The starting design is a 65-residue minibinder with a helix and four strands, and it lays its sheet against a mostly β-stranded face of the target, large ribosomal subunit protein uL14c from green plants.

Target sequence: MIQPQTHLNVADNSGARELMCIQIIGASNRRYAHIGDIIVAVIKEAVPNMPLERSEVVRAVIVRTRKELKRDNGMIIRYDDNAAVVIDQEGNPKGTRIFGAIPRELRQFNFTKIVSLAPEVL

Starting binder: DITPLEFLINLLESQGFTPIKEEDEPEKGYAEVEARKGKYVVSAYAAIFEGKFIVSLLIERQEHQ

This is the structural model for those sequences.
Amino acid sequence: MIQPQTHLNVADNSGARELMCIQIIGASNRRYAHIGDIIVAVIKEAVPNMPLERSEVVRAVIVRTRKELKRDNGMIIRYDDNAAVVIDQEGNPKGTRIFGAIPRELRQFNFTKIVSLAPEVL
Amino acid sequence: DITPLEFLINLLESQGFTPIKEEDEPEKGYAEVEARKGKYVVSAYAAIFEGKFIVSLLIERQEHQ
């Protein structure tokens, strides 16, 4: 379950490596973030000599969760980590590459640029 | 007028918690405080993001030293 103070891997090459969720954007009283939700997070680990720094607060979209995702065809998908992609105010990825698999549902949530950069869309 | 650290310290002390660890990044609009009241530990985070003040508190009871 992803909630405030949950730590997340970064699934892009933006320069951030680890985030901590502070707030889930879009719904008052939401306790958990799901695939496609936008969070406000703080960078806990960053690659040296890149624009993004430790303790910088950023916007990110959830692209993997350990929680089961149930699809209409009865398929259940579960990832082995919680991961996010760093985005700007318009929802565009700050990086140029996505690492690992991400769910096809992100396209219907209007993250088409992120989906186009991913090596695997499940 | 009030920084994220000042906000967290005022809030936690008003509830009887004593700060034990602090990180202040005022130029990034971000602060962390860990505080204790008896067996309870609070992990507190505050940030200014897009003109909004956001706060996260997690209170845990420690049963063993």

In the middle, binder Tyr30, Ala47, Phe49 and Ile54 cover a hydrophobic patch made of target Ile22, Val40, Val42, Val57 and Val58. Around it, charged binder side chains pair with target Lys44, Glu53, Arg54 and Arg59, while the binder's third and fourth strands gather around target Gln5. All structures and outcomes here are computed, and none has been confirmed by experiment. Each variant is made from, and compared with, the best design so far, the incumbent.

Changing isoleucine 54 to tyrosine improves predicted affinity for the target. On the fourth strand, the isoleucine rests against target Ile22, Gln23 and Val40. Tyrosine keeps Gln23 and Val40 but gives up Ile22, and binder Tyr30 picks up target Ser55. A ring with a polar tip may suit this partly polar edge of the patch. Tyr54 is carried forward.

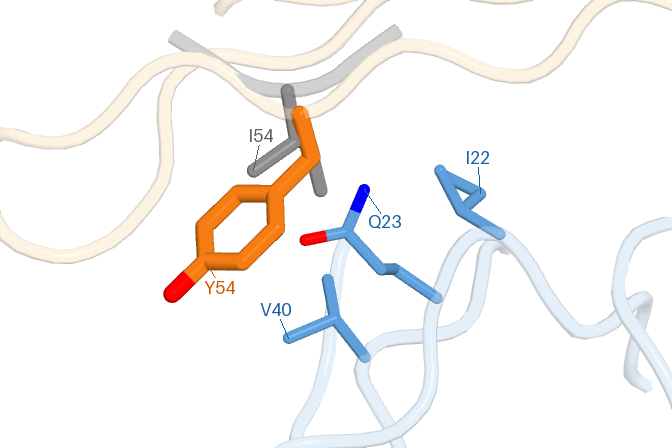
Isoleucine 54 to tyrosine beside target Ile22, Gln23 and Val40, with the old side chain gray, the new one orange and target residues blue. Here and below, any dashes link polar atoms that lie close in one sampled model; the description keeps to bonds found in a majority of the models.

For phenylalanine 49 to leucine, the predicted call is no real difference. The third-strand ring spans target Val40, Val57, Val58 and Arg59, whereas leucine reaches only Val40 and Val57. Covering those valines may be the main job here. The incumbent keeps Phe49.

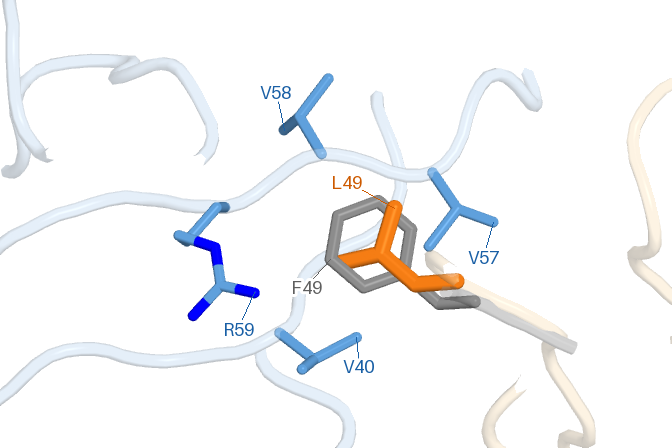
Phenylalanine 49 to leucine, with target Val40, Val57, Val58 and Arg59.

Leucine 58 to lysine is expected to make the binder hold more tightly than the incumbent. Both side chains lie against target Gln5 from the fourth strand, so the contacts don't explain the gain. Possibly lysine's charged tip is more comfortable in these polar surroundings. Lys58 joins the incumbent.

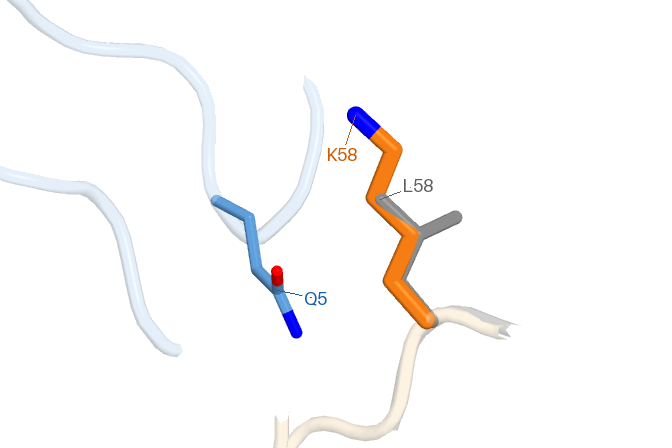
Leucine 58 to lysine, with target Gln5.

Together, glutamate 23 to isoleucine, glutamate 32 to aspartate and glutamate 50 to glycine greatly weaken predicted affinity. In the incumbent, these glutamates form salt bridges with target Arg54, Lys44 and Arg59, respectively. The variant has no reliable placement on the target and is dropped. Removing two charges and shortening the third side chain plausibly undoes that pairing, though no single substitution can be blamed.

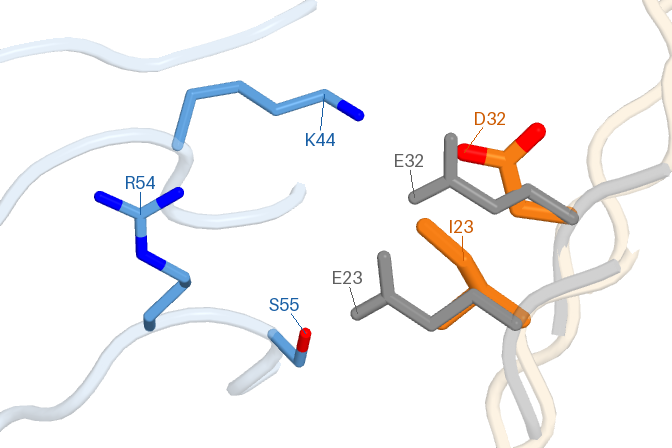
Glutamate 23 to isoleucine and glutamate 32 to aspartate, with target Lys44, Arg54 and Ser55.

With threonine 3 to serine, leucine 5 to isoleucine and glutamate 25 to histidine, the computed verdict is about the same. Binder positions 3 and 5, in a loop and the helix, make no lasting target contact before or after. On the first strand, His25 touches target Ser55 as the glutamate does and adds a hydrogen bond to it, without a net benefit. None is kept.

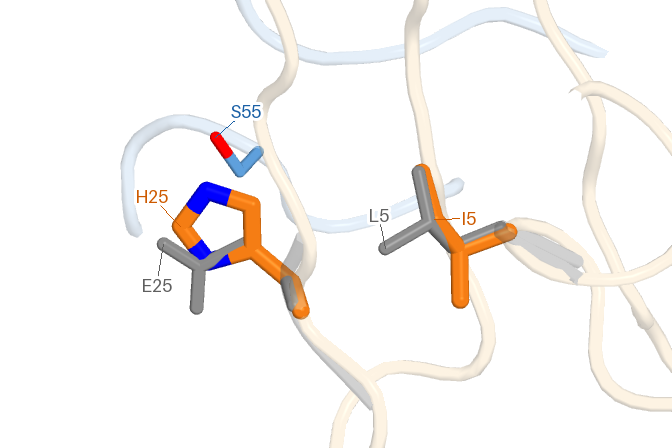
Glutamate 25 to histidine and leucine 5 to isoleucine, with target Ser55.

Phenylalanine 49 to leucine, tyrosine 54 to valine and leucine 57 to tyrosine are predicted to leave the binder far weaker than the incumbent. The original rings both cover target Val40 and its neighbours, while binder Leu57 only grazes target Gln5. No trustworthy complex emerges, and the set is discarded. Since Leu49 is tolerated alone, suspicion falls on the other substitutions or on shrinking both rings at once.

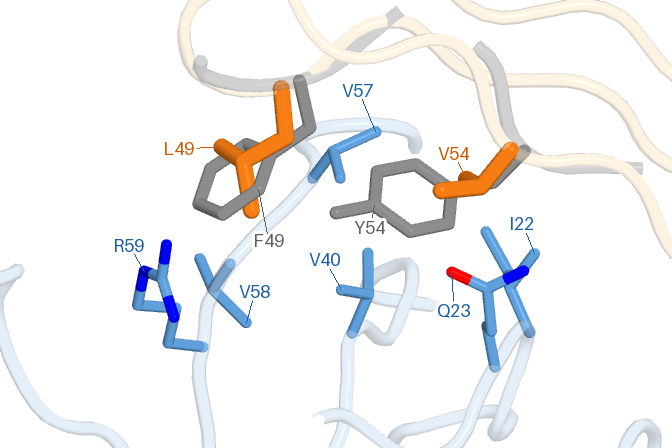
Phenylalanine 49 to leucine and tyrosine 54 to valine, with target Ile22, Gln23, Val40 and Val57 through Arg59.

Glutamate 13 to arginine leaves modelled affinity essentially as it is. Neither residue engages the target steadily from the helix, which probably explains why reversing the charge matters so little. Binder Glu50 gains a hydrogen bond to target Gln89, but the incumbent stands.

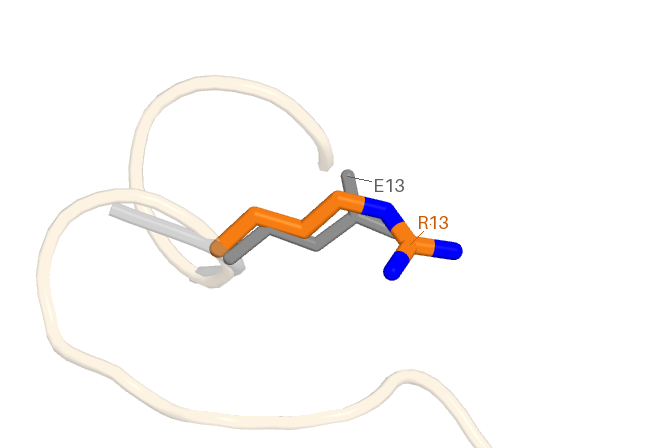
Glutamate 13 to arginine, with no target residue near enough to draw.

On lysine 28 to asparagine, tyrosine 30 to leucine and phenylalanine 49 to histidine, the prediction is much worse. In the incumbent, loop residue Lys28 pairs with target Glu53 and hydrogen-bonds to the backbone of target Arg54. Binder Tyr30 lies over target Val42, Ser55 and Val57 and hydrogen-bonds to target Lys44. The variant cannot be positioned with confidence and is set aside. Losing a charge and a ring while making position 49 more polar likely disturbs rim and centre together.

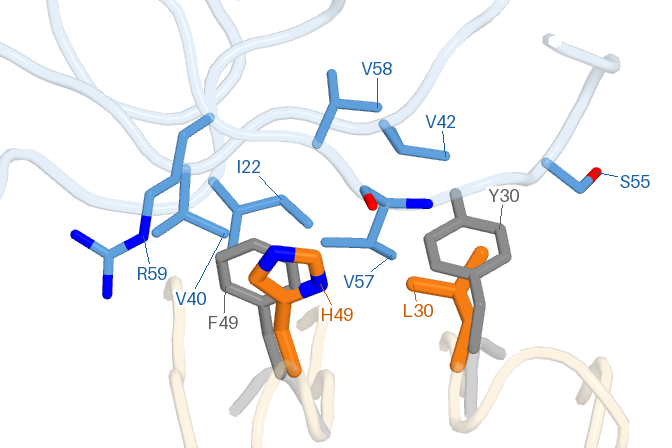
Tyrosine 30 to leucine and phenylalanine 49 to histidine, with target residues including Val40, Val42, Ser55 and Val57.

Serine 56 to tyrosine is expected to make binding much weaker than the incumbent's. The small fourth-strand serine hydrogen-bonds to target Gln5, whereas tyrosine leans on target Pro4. Binder Tyr45 gains a hydrogen bond to Gln5, but binder Ser43 loses its backbone bond to that residue, and binder Tyr30 lets go of target Lys44 and Ser55. Such scattered losses suggest that the bulky ring shifts the sheet. Ser56 stays.

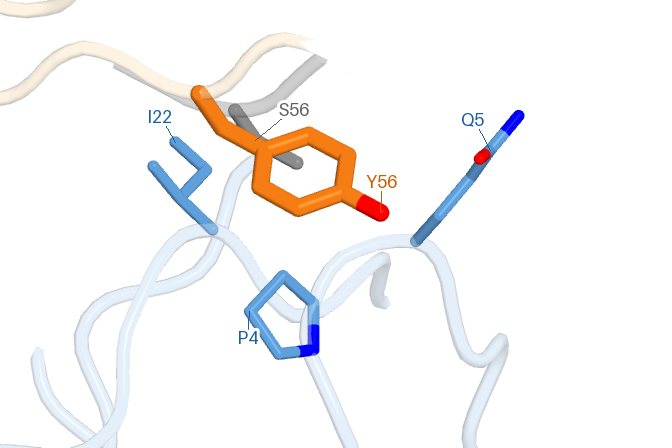
Serine 56 to tyrosine, with target Pro4, Gln5 and Ile22.

Glycine 29 to asparagine has little effect on predicted affinity. This second-strand position lies between binder Lys28 and Tyr30, yet makes no stable target contact with or without a side chain. The incumbent is unchanged.

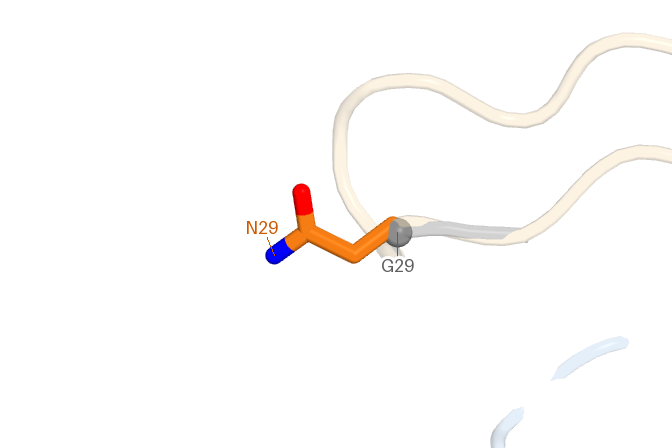
Glycine 29 to asparagine, with no target residue within drawing range.

For lysine 28 to arginine, phenylalanine 49 to alanine and glutamate 50 to arginine, the computed call is far worse. There is no dependable bound arrangement to inspect. Arg28 retains the charge that pairs with target Glu53, but alanine probably uncovers the valines beneath binder Phe49, and Arg50 may repel target Arg59, the glutamate's partner. These effects cannot be separated, and the variant is dropped.

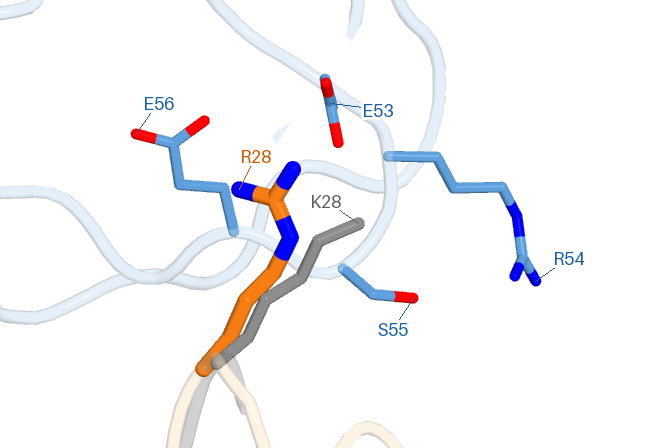
Lysine 28 to arginine, laid onto the earlier design's pose, with target Glu53, Arg54, Ser55 and Glu56.

Glutamate 25 to lysine, tyrosine 54 to isoleucine and serine 56 to asparagine should, by prediction, loosen binding relative to the incumbent. Lys25 still touches target Ser55, Asn56 still hydrogen-bonds to target Gln5, and Ile54 trades target Val40 for Ile22. Elsewhere, binder Tyr45 gains target Ile22 and binder Glu50 bonds to target Gln89. However, binder Ala47 leaves target Val57, and binder Lys28 and Tyr30 lose their hydrogen bonds to the target. Undoing the earlier tyrosine gain likely contributes. Nothing is carried forward.

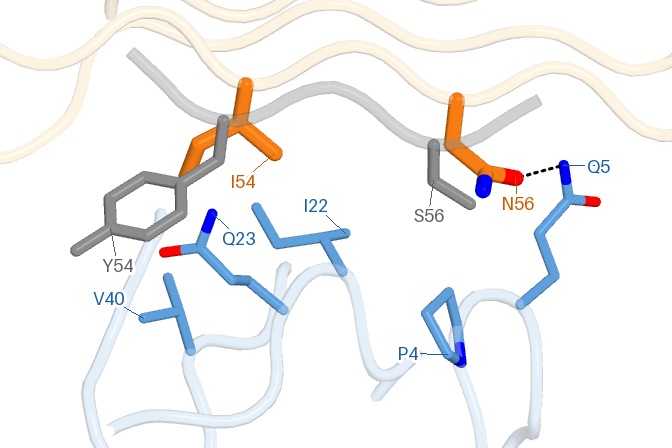
Tyrosine 54 to isoleucine and serine 56 to asparagine, with target Pro4, Gln5, Ile22, Gln23 and Val40.

Glutamate 23 to leucine, phenylalanine 49 to tyrosine and lysine 58 to arginine lower predicted affinity. Tyr49 and Arg58 keep their predecessors' contacts, and binder Glu50 adds a hydrogen bond to target Gln89. Leu23, though, merely brushes target Ser55, losing the hydrogen bond there and the salt bridge to target Arg54. That is the most visible candidate for the decline, although it isn't tested alone. The incumbent remains.

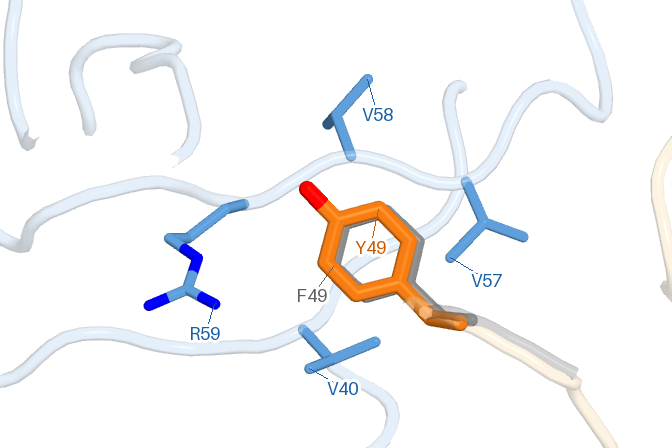
Phenylalanine 49 to tyrosine, with target Val40, Val57, Val58 and Arg59.

With leucine 5 to histidine, glycine 29 to asparagine and phenylalanine 53 to leucine, the modelled verdict is better. These positions, in the helix, second strand and fourth strand, have no persistent target contact before or after, and binder Glu23 actually loses its hydrogen bond to target Ser55. The contacts offer no explanation. Asn29 alone is about neutral, which points to the other substitutions or the combination. All three enter the incumbent.

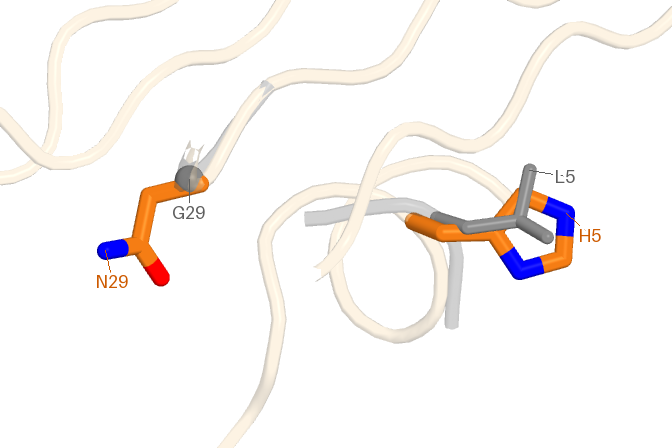
Leucine 5 to histidine and glycine 29 to asparagine, with no target residue close enough to show.

Serine 43 to leucine is predicted to leave the binder about as potent as the incumbent. This third-strand residue hydrogen-bonds to target Gln5 through the backbone, and leucine preserves that bond, presumably why the swap is tolerated. Ser43 is retained.

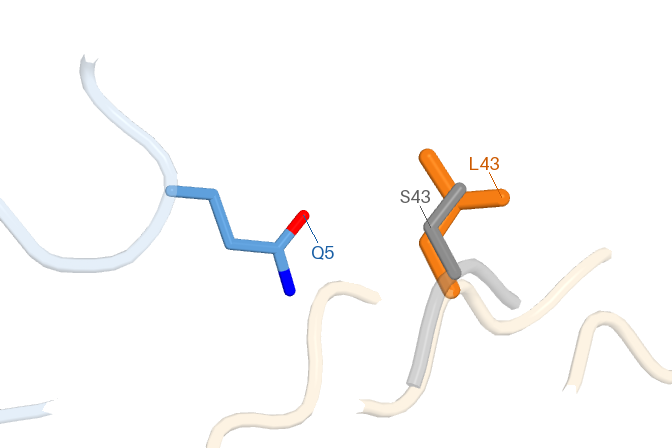
Serine 43 to leucine, with target Gln5.

Tyrosine 30 to glutamine, glutamate 32 to tryptophan and serine 43 to glutamine sharply reduce computed affinity. The incumbent's Tyr30 covers target Ile22, Val42, Ser55 and Val57, and both it and binder Glu32 hold target Lys44. The variant finds no convincing binding mode and is discarded. Given that position 43 accepts leucine, the second-strand substitutions are the likelier causes.

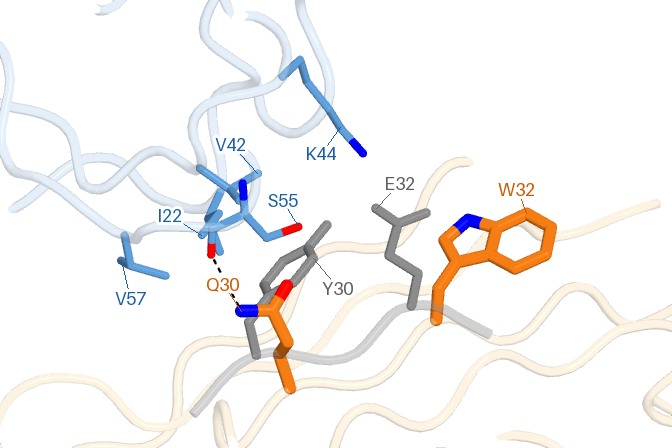
Tyrosine 30 to glutamine and glutamate 32 to tryptophan, with target Ile22, Val42, Lys44, Ser55 and Val57.

For glutamine 15 to arginine, the predicted call is no appreciable difference. Neither side chain keeps in touch with the target from this helix position. Binder Glu23 regains its hydrogen bond to target Ser55 without evident benefit, and the substitution is not adopted.

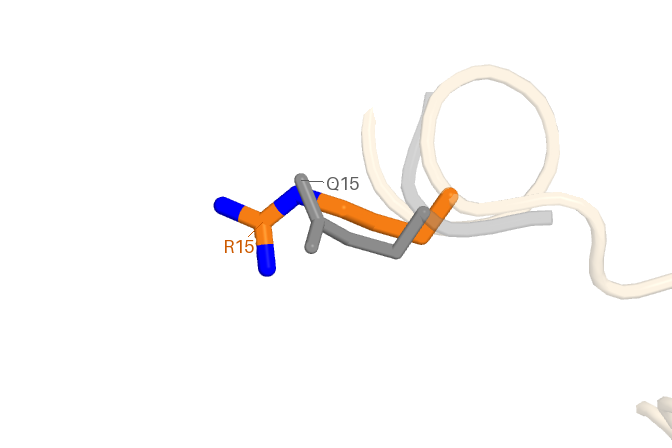
Glutamine 15 to arginine, with no target residue near enough to appear.

The best design overall carries leucine 5 to histidine, glycine 29 to asparagine, phenylalanine 53 to leucine, isoleucine 54 to tyrosine and leucine 58 to lysine. It is predicted to bind far better than the starting design, and its interface is modelled with confidence.

Final binder: DITPHEFLINLLESQGFTPIKEEDEPEKNYAEVEARKGKYVVSAYAAIFEGKLYVSLKIERQEHQ

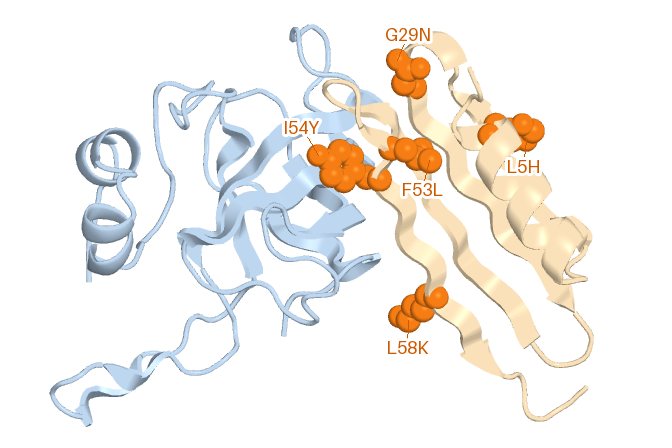
The whole final complex, with the target pale blue, the binder pale orange and the side chains that differ from the start as orange spheres.

Against this target, the predictions favor a sheet with a hydrophobic centre and a charge-matched rim. In the centre, that means binder Tyr30 over target Ile22, Val42 and Val57, Ala47 against target Val57, and tyrosine over isoleucine at position 54, beside target Gln23 and Val40. Binder position 49 does well with a sizeable hydrophobic residue, either phenylalanine or leucine. At the rim, they favor binder Lys28 opposite target Glu53, and binder Glu32 and Glu50 opposite target Lys44 and Arg59. Binder Glu23 also seems worth keeping, although its salt bridge is not among the final contacts. The evidence for these charges comes entirely from combined substitutions.

Around target Gln5, the favored binder has a backbone hydrogen bond from position 43, packing from Tyr45 and Lys58, and a small hydrogen-bonding residue at 56. The helix positions tried are comparatively forgiving. What the predictions argue against is a bulky ring at 56, stripping several rim charges, or shrinking several central aromatics at once.